# Fitting a nanobody to a sugar kinase

How does a protein grip a surface where charges of both signs flank a tryptophan and a proline? Burying nonpolar groups is usually favourable, but polar groups that lose their water need new partners. This site lies on 3-deoxy-D-manno-octulosonic acid kinase from Alteromonadaceae, and the binder is a 114-residue nanobody.

Target: MALIEQKISAQQNLFATAEFIGQVTPGWFDVNFWQQQQAITGQAKGRGAAIFIQHQQHQWVLRHYRRGGLVGKFIRDAFWFTGQNRTRVARELNLLAQMREWHLPCPSPVAGRVIQSGLLYRNDILIERIADATDVHDILCKRALTDDQWQSIGRTIRRFHDKQVYHHDLNIHNILLDASDEVWLIDFDKCDIRIGERWKQDNLARLHRSLQKELGKKLGYHFSQSDWLALISGYQP

Starting binder: QVQLVESGGGLVQAEGSLRLSCLVSGDISDYYYLGWYRQAPGKQREFVARIESDGFISYADSVRGRFTISKDNSKKTLYLQMGSLQPEDTAVYYCRLTSNHAYWGQGTQVTVSS

This is the structural model for those sequences.
Amino acid sequence: MALIEQKISAQQNLFATAEFIGQVTPGWFDVNFWQQQQAITGQAKGRGAAIFIQHQQHQWVLRHYRRGGLVGKFIRDAFWFTGQNRTRVARELNLLAQMREWHLPCPSPVAGRVIQSGLLYRNDILIERIADATDVHDILCKRALTDDQWQSIGRTIRRFHDKQVYHHDLNIHNILLDASDEVWLIDFDKCDIRIGERWKQDNLARLHRSLQKELGKKLGYHFSQSDWLALISGYQP
Amino acid sequence: QVQLVESGGGLVQAEGSLRLSCLVSGDISDYYYLGWYRQAPGKQREFVARIESDGFISYADSVRGRFTISKDNSKKTLYLQMGSLQPEDTAVYYCRLTSNHAYWGQGTQVTVSS
Repeated sequence: MALIEQKISAQQNLFATAEFIGQVTPGWFDVNFWQQQQAITGQAKGRGAAIFIQHQQHQWVLRHYRRGGLVGKFIRDAFWFTGQNRTRVARELNLLAQMREWHLPCPSPVAGRVIQSGLLYRNDILIERIADATDVHDILCKRALTDDQWQSIGRTIRRFHDKQVYHHDLNIHNILLDASDEVWLIDFDKCDIRIGERWKQDNLARLHRSLQKELGKKLGYHFSQSDWLALISGYQP
Repeated sequence: QVQLVESGGGLVQAEGSLRLSCLVSGDISDYYYLGWYRQAPGKQREFVARIESDGFISYADSVRGRFTISKDNSKKTLYLQMGSLQPEDTAVYYCRLTSNHAYWGQGTQVTVSS
């Protein structure tokens, strides 16, 4: 699964898989384009960056890359341009393509757009939506998971770590569980293939902290110490 | 799009065996979860067995040791070998394959007489 680049102008480049390169247009990255076709089927919660799209038989997620932290207060969505292949979208699409070749449970890449303005760029990504799946955080707001479900989550994280996939923001919102208890990881912005072992424990610690933070904030959040032990037992069988 | 066709169901006596097959119209190596589920009359559909893309196999507690899931990529087929069958194994059995979307077969009836 290789990404193919299509130059639209001096300032605009598109990326797509072989399946979509002949179809992709700049309009695919414009929310109004999809609104006018009544193709928007929902929106991800959070900072309102992602919309869900139905296009023909495909279910997609369109996301605009935004900056966070102090820099985000001044420059909401622009990044230093240091090459097409070094853009956030190119890196995320290429990582997704590699992870799909390794048969890791992650979204399929579809397309991306880079718009340059001087030394800066803005970018957008289009990926396959994991249908009929709910993030584990939302599930835990309503009910507990079984030990088997936690073990499956731990085993899935281990599969990514065994391929040296570093997840920049591994937290409970980025783990999905579908109606048949199949586990998926999402949101691979700023993720990469990383040598070493130490960061793997940091990824797990970050996930643990996100769960404990939510437990401290929400009455009736269905998370306990035994749940964490079940996850770890799946990770380290 | 992709089609899943189950076969191999039928009527069998308790302690008997059956082998279910799920023929897939596409390459099964493209799927990340390959599994069998079942639904008895008046009950919810339940998990039976699954192969993950890395070869990891899971079984429901009720079938562990009696059932064996396997696949043959060259024949584009997922299998469920069912042994030591009991009346409570009576159900419609469905195969499910997942990549970005989940695909279900139409199901095959297994009936275990006492």

Every structure and outcome here reflects a computed view of the interface, not a laboratory measurement. Residues are numbered sequentially along each chain, not by an antibody scheme. Each trial mutates the parent, the best binder so far, whose three binding loops are CDR1, CDR2 and CDR3.

## CDR2 and its neighbour CDR1

Problem 1. Should glycine in place of Ser53, in CDR2, be avoided?

Solution. Yes, predicted binding drops. Ser53 hydrogen-bonds to the target's Arg159 and His103 backbone, whereas glycine, lacking a hydroxyl, makes no lasting contact. The binder's Tyr32 also loses its bond to the backbone of target Arg100. Serine stays.

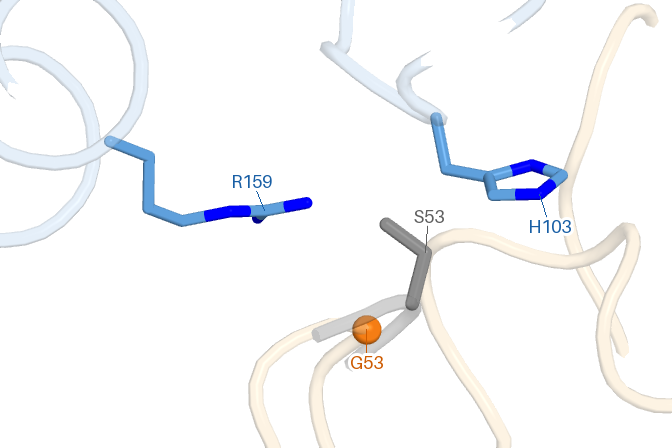
Glycine in place of Ser53 near target His103 and Arg159, with old side chains gray, new ones orange and target residues blue. These views use one predicted model apiece and draw its polar contacts as dashes; the discussion ignores those that don't recur across predictions.

Problem 2. Would you expect alanine in place of CDR1's Tyr33, with serine in place of CDR2's Phe56, to destabilise the complex?

Solution. Yes, severe destabilisation is predicted, and both are discarded. Tyr33 rests against target Glu182 and Trp184 and hydrogen-bonds to the Val183 backbone, while Phe56 lies against target Arg155. The variant cannot be placed reliably. Lost aromatic packing is a plausible cause, but neither mutation can be singled out.

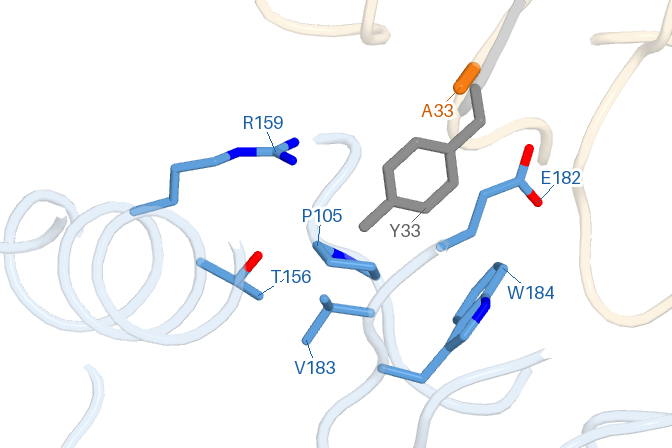
Alanine in place of Tyr33, overlaid on the parent's pose near target Glu182, Val183 and Trp184.

## CDR3 and the target's strands and loops

Problem 3. Predict the consequence of glycine in place of Asn100, in CDR3, for target engagement.

Solution. Stronger engagement is expected, and this variant becomes the parent. Asn100 hydrogen-bonds to target Arg100 and touches Glu128. Glycine instead forms a backbone-to-backbone hydrogen bond with target Ala131, and the binder's Ser99 backbone picks up Arg100. Glycine's flexibility may let the main chain settle against the target.

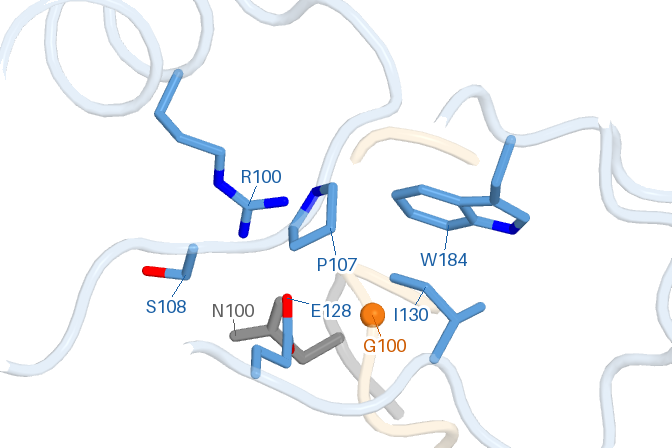
Glycine in place of Asn100, near target Arg100, Glu128, Ile130 and Trp184.

Problem 4. Does asparagine in place of CDR3's Arg96 bring about stronger binding than the parent's?

Solution. No, predicted binding weakens greatly, so arginine stays. Arg96 forms salt bridges with target Asp178 and Glu182 and hydrogen-bonds to Ser180. The variant has no dependable pose, probably because short, neutral asparagine cannot pair with both acids.

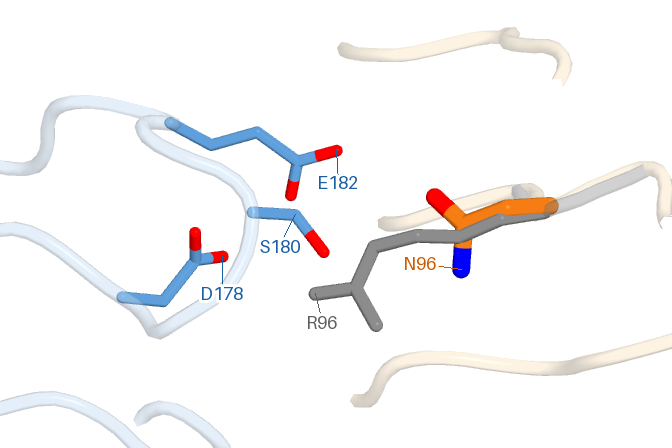
Asparagine in place of Arg96, overlaid on the parent's pose near target Asp178, Ser180 and Glu182.

Problem 5. Should you expect asparagine in place of CDR3's Ser99 to boost binding?

Solution. No, expect essentially no change; the parent stands. Either residue hydrogen-bonds to target Arg100 through its own backbone, so the side chain appears to matter little.

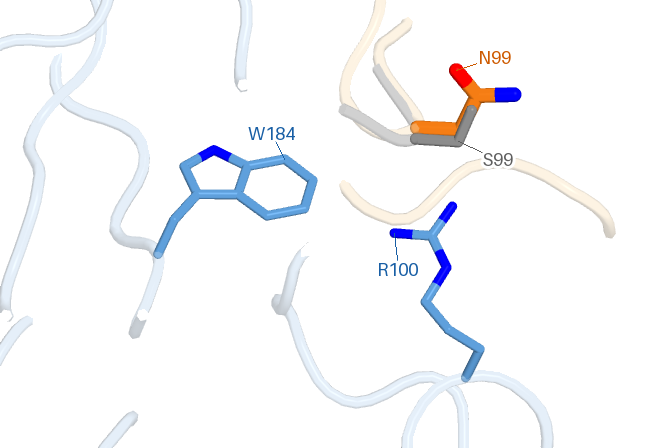
Asparagine in place of Ser99, near target Arg100 and Trp184.

## Across the binding loops

Problem 6. Should phenylalanine in place of CDR1's Tyr32, combined with tyrosine in place of Arg96, be avoided?

Solution. Yes, modelled binding drops sharply, and neither is kept. Phe32 preserves tyrosine's packing but loses its hydrogen bonds to target Arg100. Tyr96 hydrogen-bonds to target Glu182 but forms no salt bridges. Trial 4 makes the missing charge a suspect, though this pair cannot separate the effects.

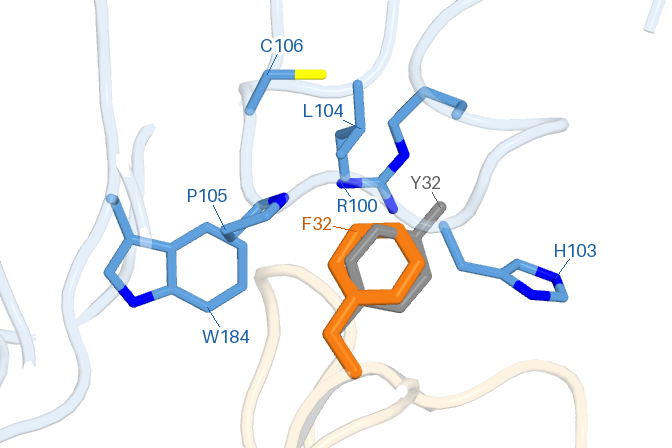
Phenylalanine in place of Tyr32, near target Arg100, His103, Pro105 and Trp184.

Problem 7. Would you expect lysine in place of Ser53 to destabilise the complex?

Solution. Yes, the predicted loss is large, and serine stays. Lysine gives up serine's bonds to target His103 and Arg159 and finds no steady partner. CDR1's contacts also rearrange, with Ser29 and Tyr32 losing hydrogen bonds. A long, positive side chain probably fits poorly beside Arg159.

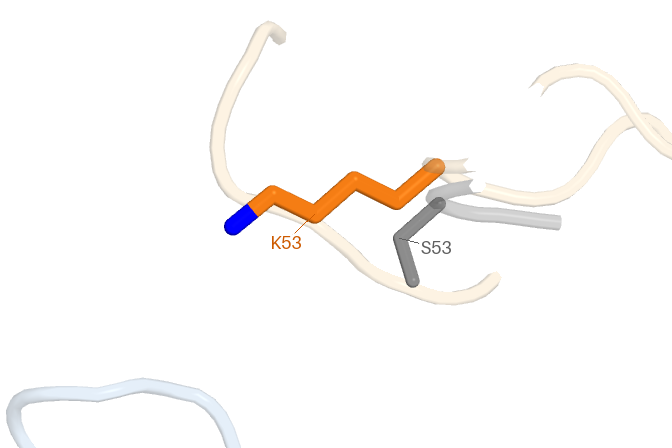
Lysine in place of Ser53, with the parent overlaid on the new pose and no target residue near enough to draw.

Problem 8. Predict the consequence for engagement of proline in place of Arg96 plus asparagine in place of Ser99.

Solution. Far weaker engagement is expected, and the pair is dropped. The parent's Arg96 salt bridges and Ser99 backbone bond give way to an uncertain pose. Since Asn99 alone is neutral, proline is the likely cause: it removes the charge and constrains the backbone.

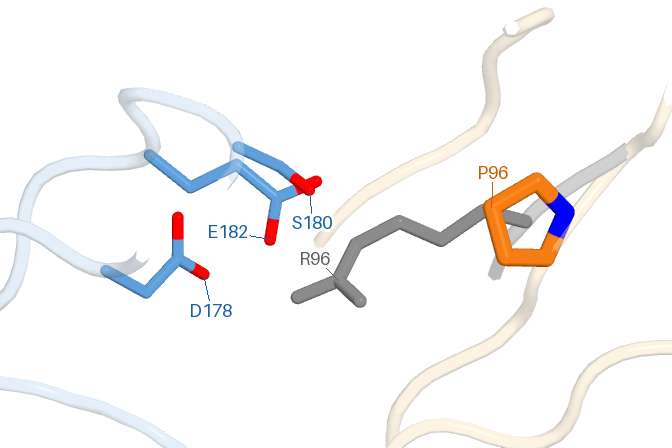
Proline in place of Arg96, overlaid on the parent's pose near target Asp178, Ser180 and Glu182.

Problem 9. Does phenylalanine in place of CDR2's Glu52 bring about stronger binding?

Solution. No, computed binding is much weaker, so glutamate remains. Glu52 forms salt bridges with Arg155 and Arg159 on a target helix. With phenylalanine no convincing arrangement emerges, suggesting that a ring cannot substitute for this charge pairing.

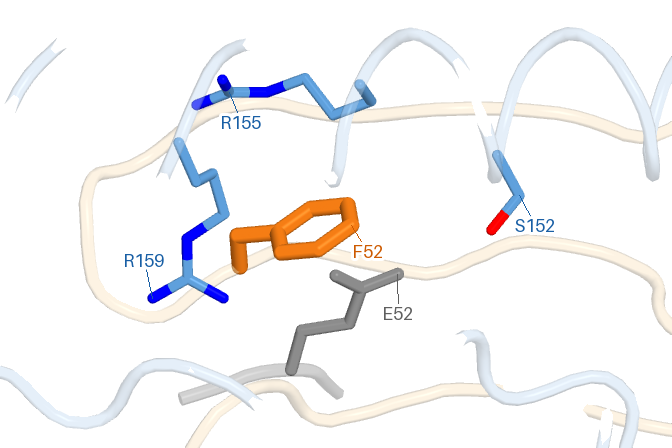
Phenylalanine in place of Glu52, near target Ser152, Arg155 and Arg159.

## Around the target's His103 and Ser180 loops

Problem 10. Should you expect leucine in place of Tyr32 to boost binding?

Solution. Yes, a boost is predicted, and Leu32 joins Gly100 in the parent. Leucine gives up tyrosine's contacts with target Arg100 but still nestles against His103, Leu104, Pro105 and Trp184. Nonpolar fit seems to matter more here than hydrogen bonding, although no new contact explains the gain.

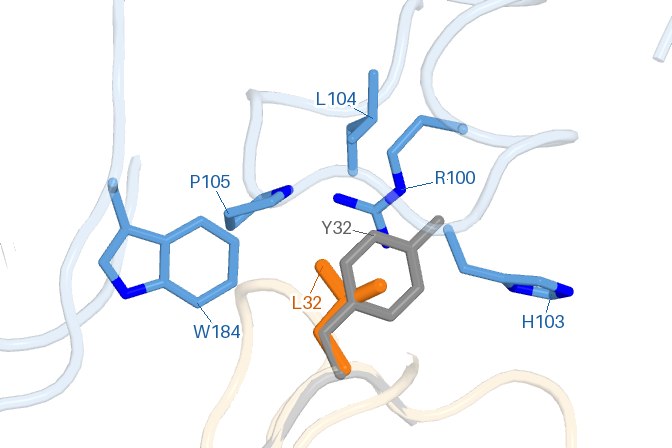
Leucine in place of Tyr32, near target Arg100, His103, Leu104, Pro105 and Trp184.

Problem 11. Should histidine in place of Ser53 be avoided?

Solution. Yes, predicted binding falls steeply, and serine stays. Histidine touches and hydrogen-bonds to target His103 but loses Arg159, while the binder's Gly100 loses its bond to target Ala131. Taken with glycine and lysine, this suggests the position needs both small size and a hydrogen-bonding group.

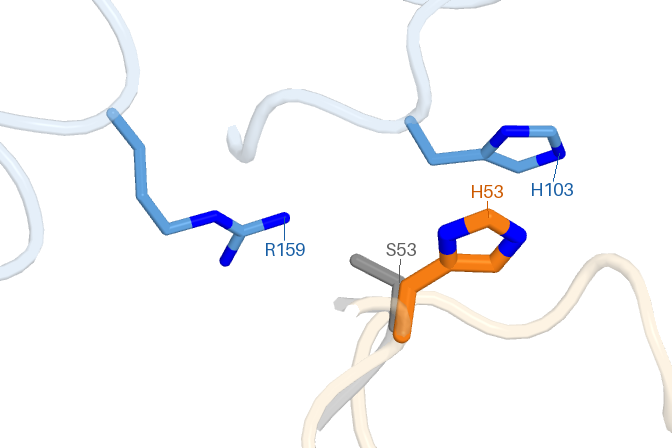
Histidine in place of Ser53, near target His103 and Arg159.

Problem 12. Would you expect histidine in place of CDR2's Arg50 to destabilise the complex?

Solution. Yes, the modelled complex is much less stable, so arginine is retained. Arg50 hydrogen-bonds to the target's Ser180 backbone and lies against Glu182. Histidine only grazes that stretch, probably for lack of reach, and the binder's Arg96 also loses its bond to Ser180.

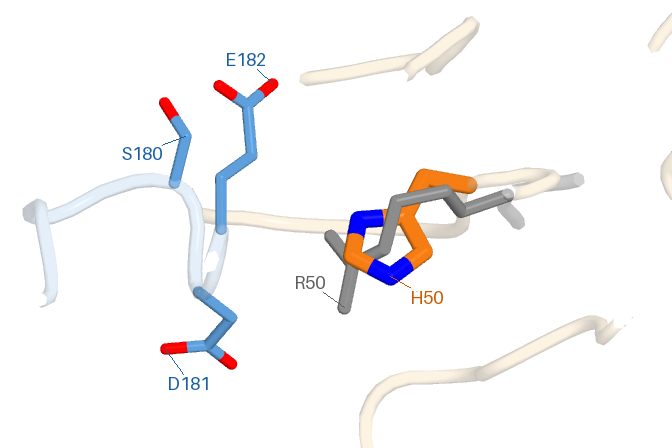
Histidine in place of Arg50, near target Ser180, Asp181 and Glu182.

Problem 13. Predict the consequence of serine in place of CDR1's Asp30 for engagement.

Solution. Little change is expected, and the parent stands. Both residues merely brush target His103, so there seems little to gain or lose.

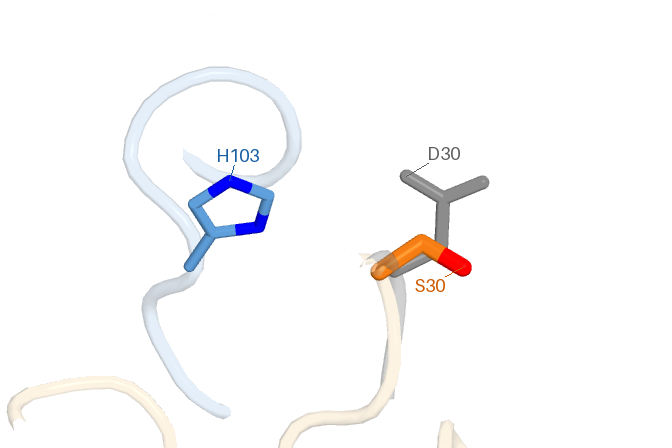
Serine in place of Asp30, near target His103.

## The CDR3 and CDR2 flanks

Problem 14. Does asparagine in place of Ser99, with arginine in place of His101, both in CDR3, bring about stronger binding?

Solution. Yes, predicted binding strengthens, and both enter the parent. Position 99 keeps its backbone bond to target Arg100. The backbone of His101 bonds to target Glu128, whereas Arg101 leans on target Gln57 and hydrogen-bonds to its backbone. Asn99 is neutral in trial 5, so arginine's reach is the likelier explanation, though Arg101 is never tested alone.

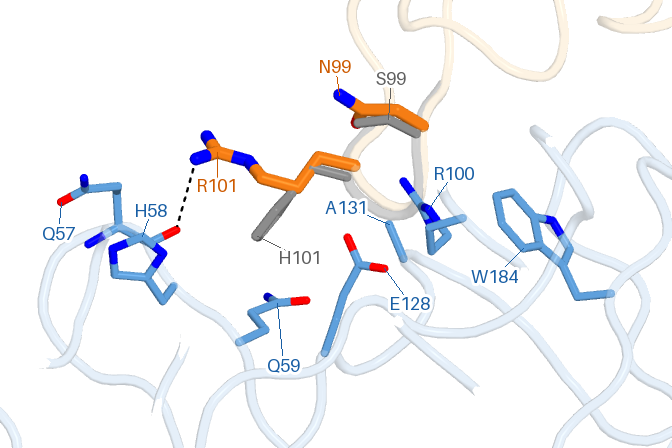
Arginine in place of His101 and asparagine in place of Ser99, near target Gln57, Arg100 and Glu128.

Problem 15. Should you expect aspartate in place of Asn99 to boost binding?

Solution. No, expect about the same binding; Asn99 stays. The backbone bond to target Arg100 persists, and the new negative charge near target Glu128 carries no evident net cost.

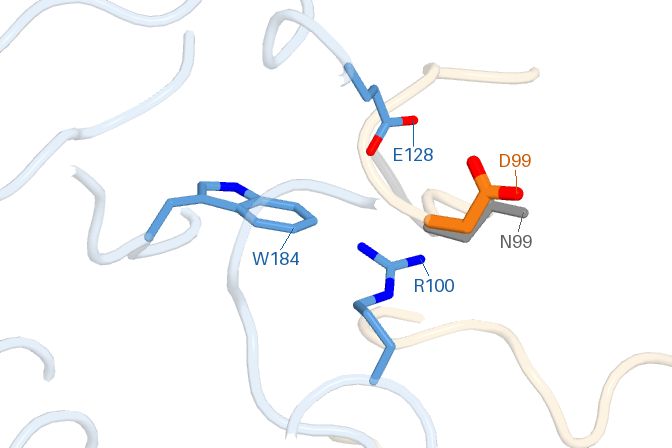
Aspartate in place of Asn99, near target Arg100, Glu128 and Trp184.

Problem 16. Should tyrosine in place of Phe56 be avoided?

Solution. Not necessarily; it is predicted to be neutral, and the parent keeps phenylalanine. Either ring rests against target Arg155, and the added hydroxyl finds no target partner.

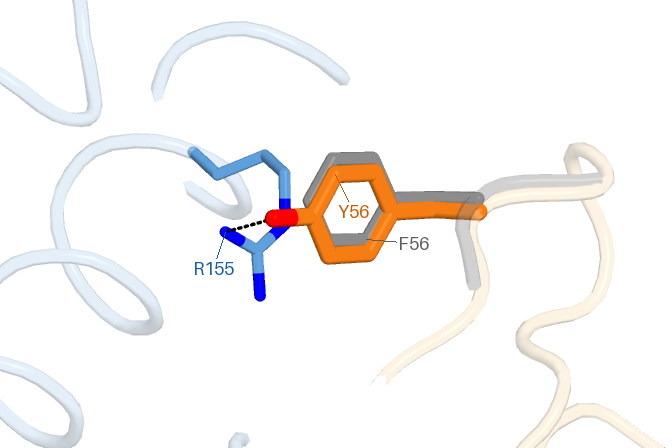
Tyrosine in place of Phe56, near target Arg155.

## The whole interface

The best design comes from trial 14 and carries Leu32, Asn99, Gly100 and Arg101. It is predicted to bind far better than the start, with a confidently modelled interface.

Final binder: QVQLVESGGGLVQAEGSLRLSCLVSGDISDYLYLGWYRQAPGKQREFVARIESDGFISYADSVRGRFTISKDNSKKTLYLQMGSLQPEDTAVYYCRLTNGRAYWGQGTQVTVSS

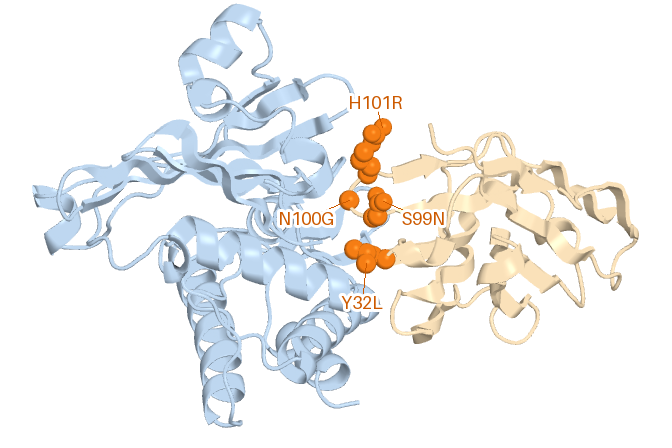
The final complex, with the target pale blue, the binder pale orange and side chains that differ from the start as orange spheres.

The predictions favour matching charges on either side of a nonpolar patch. The binder's Arg96 meets target Asp178 and Glu182, supported by the long side chain of binder Arg50. Its Glu52 meets target Arg155 and Arg159, with small, polar Ser53 alongside. Between these, binder Leu32 and Tyr33 cover target Pro105 and Trp184, though Tyr33 is tested only in a pair.

In CDR3, the predictions favour glycine at 100 and probably arginine at 101. Positions 30 and 99 tolerate the polar residues tried, and 56 accepts phenylalanine or tyrosine. The changes they disfavour are replacing the charged residues at 50, 52 or 96, shrinking or enlarging Ser53, and stripping the rings from 33 and 56 together.